Q: The target is the DNA-binding-domain-containing protein of a methylated-DNA-[protein]-cysteine S-methyltransferase from unclassified Caldisericota: MLYCVNYFGLELSVYVKDDMILKTSFSQNCKGIKNSGFQKDFEKFVLGDRKALNFTLGNIDDRLRKVYLKAIEIPYGFVSSYGDISLSIFGNKKYSRFVGYAMSVNHLPIIVPCHRVVNCNGSIGGFSSPIEIKLKLLGIEKVKVVNGKIGKAFFAHI

The starting design is a 71-residue minibinder: NEERQRAQIESQRRLIERLAREYGLDAHLAFIQRMVASGEGTLEEDIELLGMMAPIVKVAAAEAEREARAA

A model of the two together, with the target as the first chain:
Amino acid sequence: MLYCVNYFGLELSVYVKDDMILKTSFSQNCKGIKNSGFQKDFEKFVLGDRKALNFTLGNIDDRLRKVYLKAIEIPYGFVSSYGDISLSIFGNKKYSRFVGYAMSVNHLPIIVPCHRVVNCNGSIGGFSSPIEIKLKLLGIEKVKVVNGKIGKAFFAHI
Amino acid sequence: NEERQRAQIESQRRLIERLAREYGLDAHLAFIQRMVASGEGTLEEDIELLGMMAPIVKVAAAEAEREARAA
């Protein structure tokens, strides 16, 4: 079942089977169902209430799974870097570009918060959803972006 | 000196793009081009990244094809 939800003025397509969210995507023209009950259930889900809805990463590569689970640990209003995630998962920063790849193919934006993954120098990076969406999501979360850079105070230790 | 370095970078870029196509990574070429343009990886590191991506892309394509037939 495809649903269309509003997320802070952004239209998000949400694919659901058996009350499990399988995929999300930002869409300019979502062709799914607009349902106020589902909208409320999705809002509760985003706030951590898993009673009506839950999600699954699905059958994906183990390395992608580890990267996504690590990204999920980044708290609302904070960011982490591709390098720090690489360090956490692989024991060194050598695979930061693989983390960037994982963010570029993220099938669950919002749920897996790819917008919270940026370059270690604080620049936004371009490996996830369009830069405009990434900037809007960071703005919603009150992460300050000045001249394309995020201050060190917004970086989480994960 | 700078022209020689620039020519070498361009040659390495073309090699990486050719390998990406050989690995079946055409749909991800924009990402690969940005990754190479960043200059943050050595040629060996860029090739290793392609090798990590290729099996993931193959599995994802097989899953998408299976789901399309089941629908």

Where do they meet?

A: Binder helices 2 and 3 cover a patch rich in aromatic rings: the target's Y95, F98, Y101 and F127, with L64 and the charged D61, R63, K94 and R97 nearby. All structures and binding effects here come from computation, not experiment.

Q: What does I to A at binder position 56 do?

A: Predicted affinity increases. In helix 3, I56 lies against the target's D61, L64, F98 and Y101. Alanine keeps only D61 and L64, but the binder's V59 now reaches target N59 and I60, so the smaller side chain may let the helix settle closer. This mutant becomes the baseline.

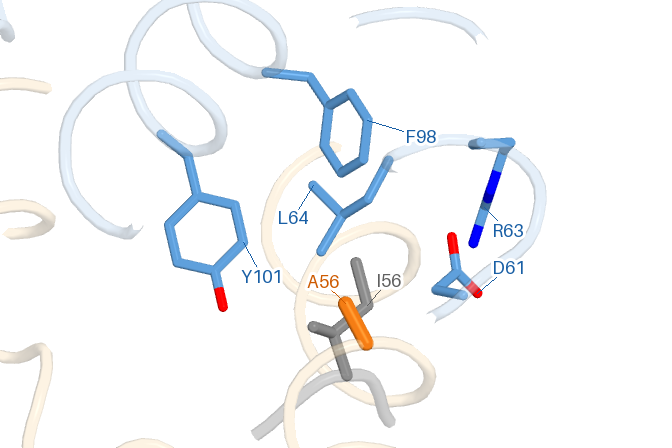
I to A at position 56 near target D61, L64, F98 and Y101, with the old side chain gray, the new one orange and target residues blue. The close-ups each come from a single predicted structure, whose polar contacts are dashed; the text follows the consensus of the predictions, so the two can differ.

Q: And R to L at position 34?

A: The mutant ranks far worse. R34, in helix 2, only brushes the target's G126 and F127, yet with leucine the binder cannot be placed reliably. Such light contacts don't explain so large a loss.

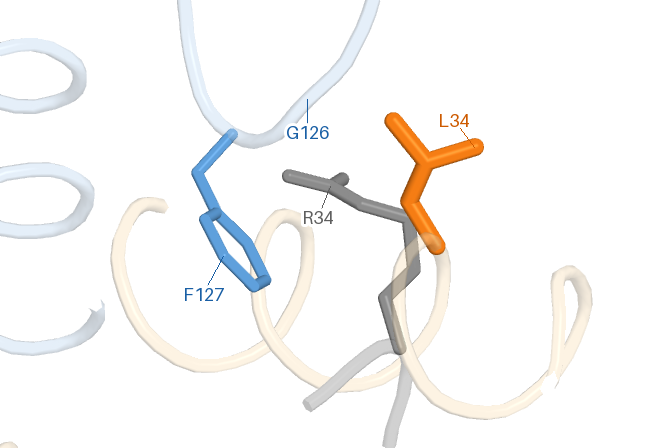
R to L at position 34, overlaid on the baseline pose beside target G126 and F127.

Q: What about R to K there?

A: Predicted affinity is about the same, so arginine stays. Lysine makes no lasting target contact, which suggests that a charged, water-friendly side chain matters more here than touching G126 or F127.

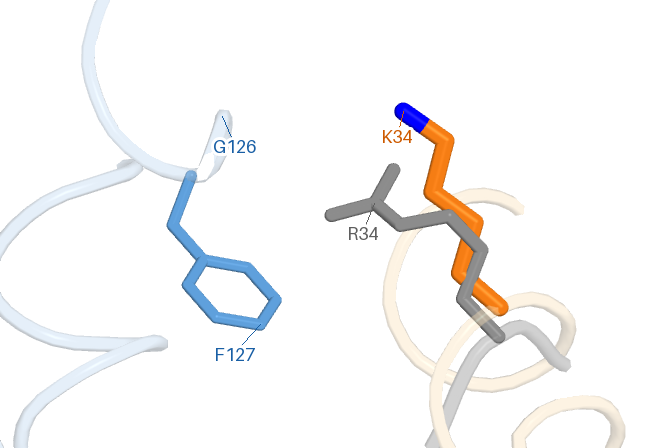
R to K at position 34, beside target G126 and F127.

Q: Suppose R to F at position 34, L to D at 49 and A to V at 56 come together?

A: The modelled interface deteriorates sharply, leaving no dependable pose. Position 34 loses its charge, aspartate puts a charge where L49 rests on target R97 and F98, and valine adds bulk by target D61 and L64. Any of these could contribute.

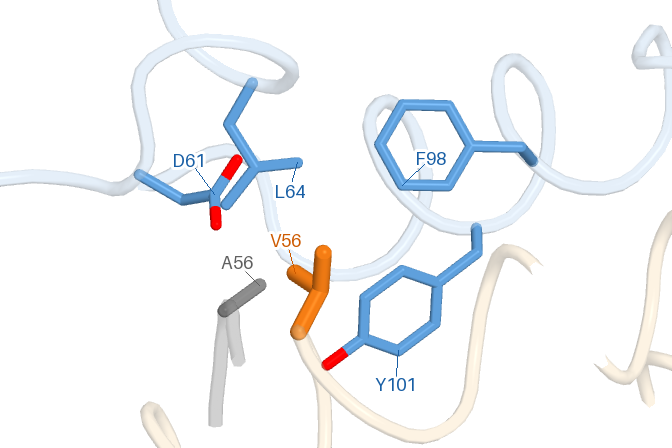
A to V at position 56, with target D61, L64, F98 and Y101.

Q: How does E to Y at position 63 fare?

A: The modelled interaction gets much weaker. The binder's E63, in helix 3, hydrogen-bonds to target N59. Tyrosine finds no stable partner, and binder V59 also loses N59, so the glutamate probably helps secure this end of the helix.

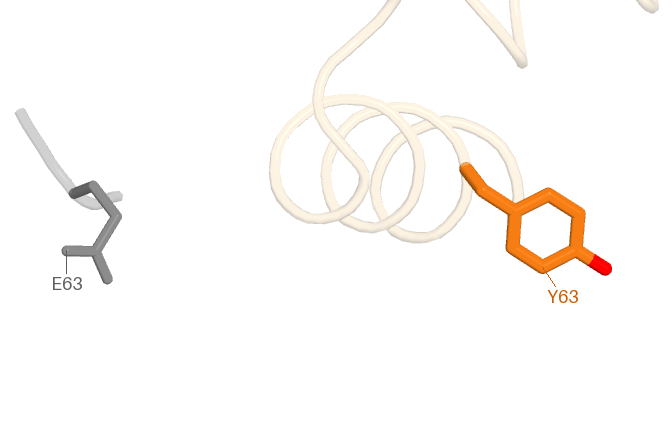
E to Y at position 63, with the baseline binder overlaid on the mutant's pose.

Q: What comes of P to A at position 55?

A: The mutant ranks better and becomes the baseline. Both residues merely graze target D61 and R63. Binder V59 trades target N59 for D61, while binder F31 loses F127 and binder M52 loses its backbone hydrogen bond to R63. Those shifts don't clearly explain the gain; removing a proline may relieve strain in helix 3.

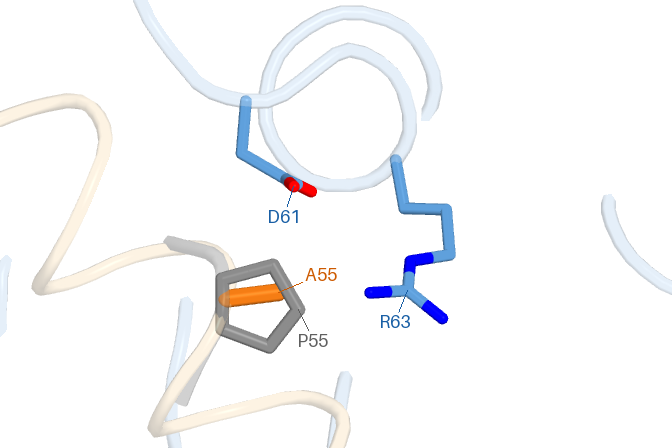
P to A at position 55, near target D61 and R63.

Q: And D to N at position 46?

A: The ranking hardly moves, and the baseline keeps aspartate. This helix 3 residue's salt bridge with target R97 becomes a hydrogen bond, so the charge appears dispensable.

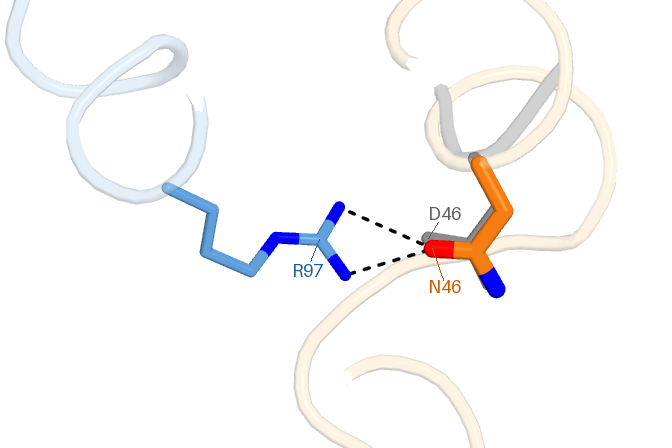
D to N at position 46, beside target R97.

Q: What about E to M at position 45, M to E at 52 and V to A at 59 together?

A: Predicted affinity decreases steeply, and no trustworthy pose emerges. In the baseline's helix 3, E45 skims target K94 and R97, M52 nestles against R63, Y95 and F98, and V59 covers I60 and D61. Lost hydrophobic packing is a plausible cause, though this mutant can't apportion the blame.

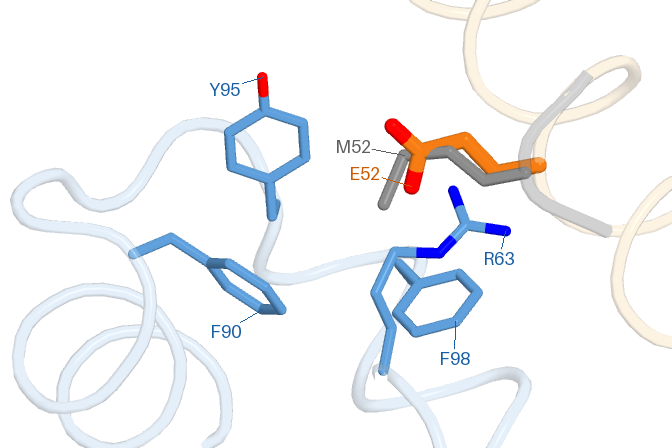
M to E at position 52, among target R63, F90, Y95 and F98.

Q: What does I to V at position 32 do?

A: The modelled interaction is about as strong as before. Neither side chain holds a target contact from this spot in helix 2. Binder F31 regains target F127 without evident benefit, and the mutation is not kept.

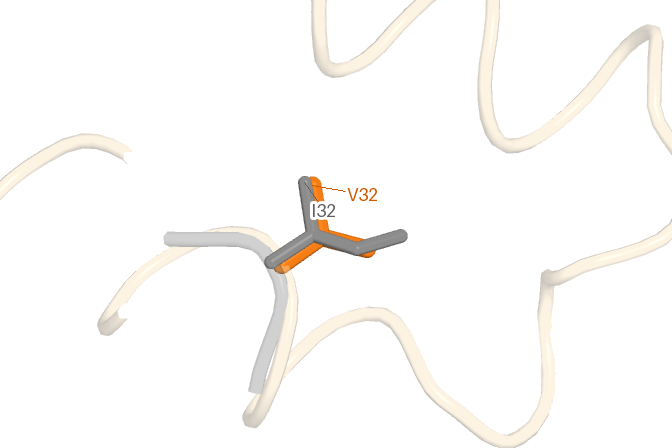
I to V at binder position 32.

Q: And M to Y at position 53?

A: The mutant ranks far worse. M53, in helix 3, leans on target Y101, and tyrosine touches both Y101 and F98. The added contact doesn't account for the drop, but a rigid ring may fit this aromatic surface less well than flexible methionine.

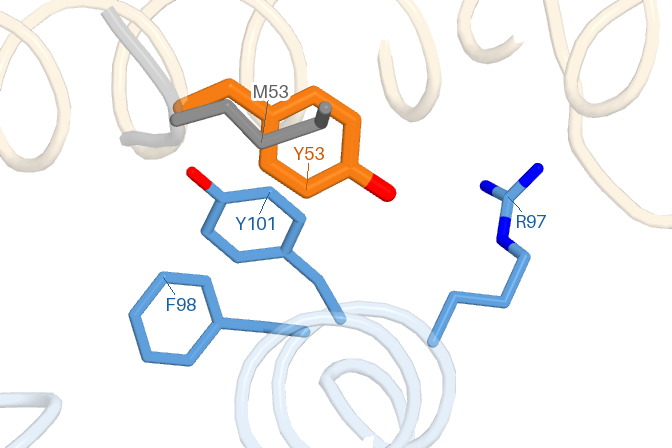
M to Y at position 53, with target R97, F98 and Y101.

Q: How about V to M at position 36?

A: Predicted affinity holds level, so valine stays. Neither residue engages the target steadily from helix 2, although binder F31 again picks up target F127.

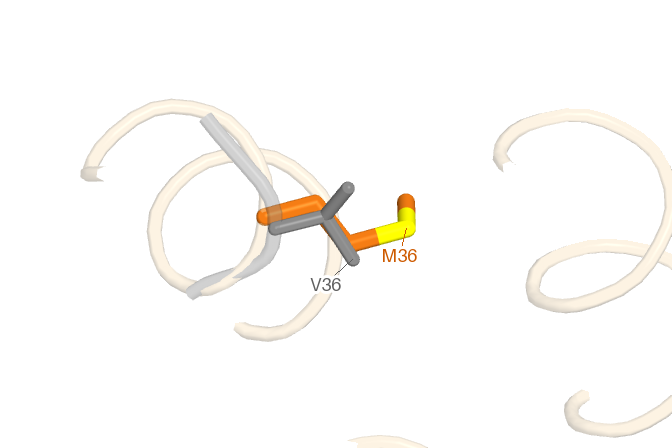
V to M at binder position 36.

Q: What happens with E to Q at position 40?

A: The ranking is essentially unchanged, and the baseline stands. This loop glutamate grazes target R97, and glutamine grazes S96 and R97. Charge seems to count for little at such a glancing contact.

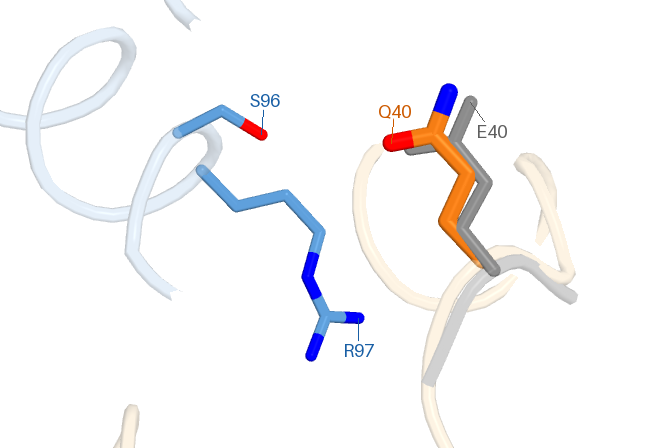
E to Q at position 40, near target S96 and R97.

Q: And A to H at position 55?

A: It ranks about level with the baseline, which keeps alanine. Histidine replaces faint contacts with target D61 and R63 by a hydrogen bond to D61, and binder F31 recovers target F127. The new bond may only repay the cost of displacing water.

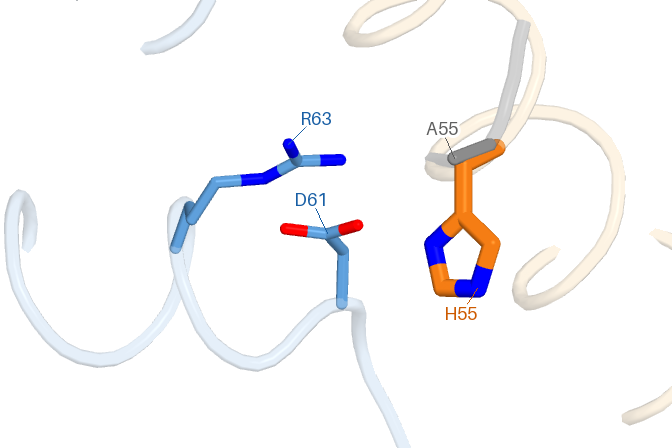
A to H at position 55, near target D61 and R63.

Q: What about D to M at position 46?

A: Predicted affinity barely changes, and methionine is not adopted. The salt bridge to target R97 dwindles to a light touch, suggesting that even a hydrogen bond is optional here.

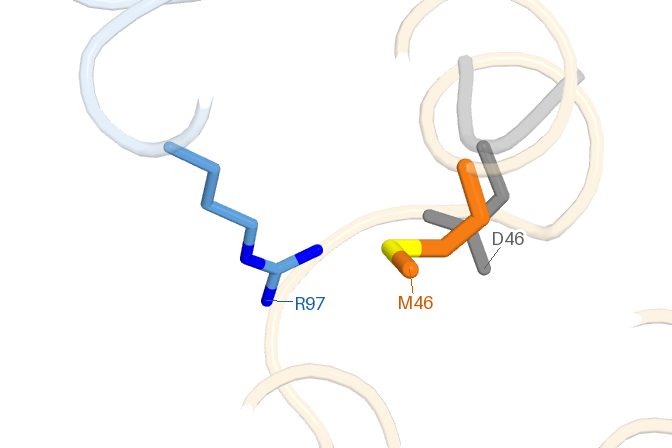
D to M at position 46, beside target R97.

Q: Suppose A to S at position 20, D to N at 46 and A to I at 54 are combined?

A: The modelled interface improves greatly, and all three mutations enter the baseline. Positions 20, in helix 1, and 54, in helix 3, have no persistent target contact before or after, while N46 swaps the salt bridge with target R97 for a hydrogen bond.

Contacts also shift along helix 2. Binder A27 and H28 now meet target V105, and H28 hydrogen-bonds to Y101, while binder F31 and M35 leave target G100 and R97, respectively. Since N46 alone makes little difference, S20 or I54 may adjust how the helices sit together, but no single mutation can be credited.

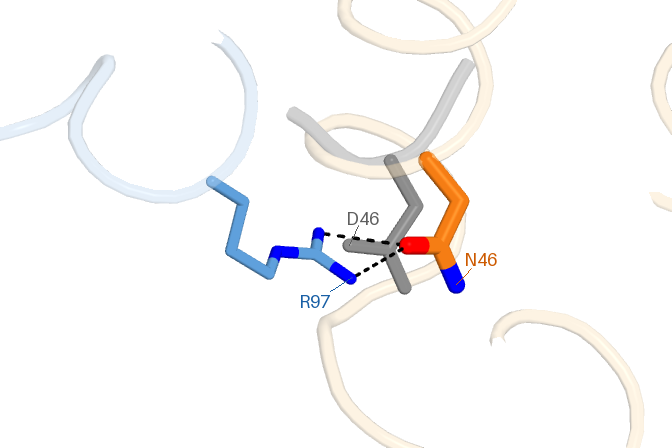
D to N at position 46, one of the combined mutations, beside target R97.

Q: What does M to E at position 52 do by itself?

A: The modelled interaction gets far weaker. In this baseline, M52 sits among target R63, F90, Y95 and F98. Glutamate keeps R63 and F98 and forms a salt bridge with R63, but loses F90 and Y95. Binder H28 and E48 lose their hydrogen bonds to target Y101 and Y95, and binder A27 leaves V105. The salt bridge apparently cannot offset placing a charge among aromatic rings.

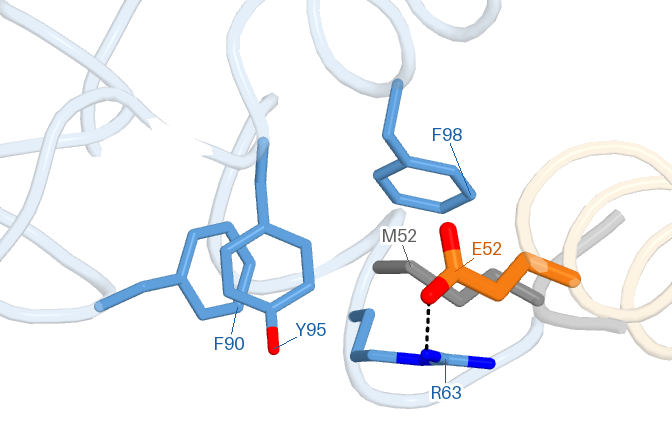
M to E at position 52, among target R63, F90, Y95 and F98.

Q: Which design comes out best overall?

A: The one carrying S20, N46, I54, A55 and A56, which ranks far better than the start and has a confidently predicted interface: NEERQRAQIESQRRLIERLSREYGLDAHLAFIQRMVASGEGTLEENIELLGMMIAAVKVAAAEAEREARAA

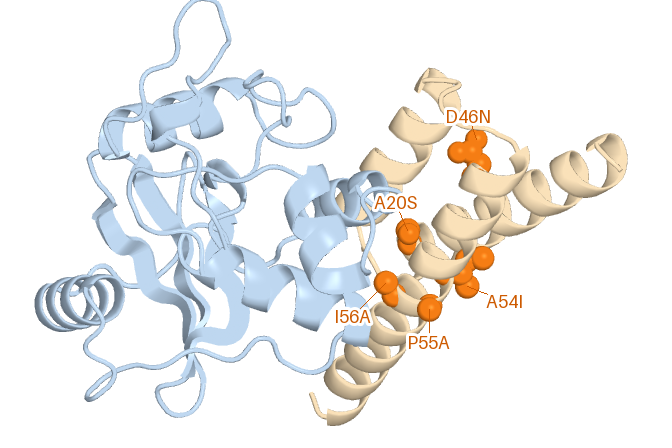
The whole final complex, with the target pale blue, the binder pale orange and side chains that differ from the start as orange spheres.

Q: So what does this target want from a binder?

A: The predictions favor a hydrophobic center, with binder L49, M52 and M53 against the target's aromatic patch and F31 on target Y101 and F127. Small A56 suits the surface by target D61 and L64, while binder V59 covers target N59 to D61 and binder A27 meets V105. Polar side chains line the edge: binder H28 bonds to target Y101, E48 to K94 and Y95, and E63 to N59.

They also favor arginine or lysine at position 34, and alanine or histidine over proline at 55. Position 46 is tolerant, and S20, N46 and I54 help as a set. They disfavor leucine at 34, glutamate at 52, and tyrosine at 53 or 63. An extra contact, even a salt bridge, does not by itself raise predicted affinity.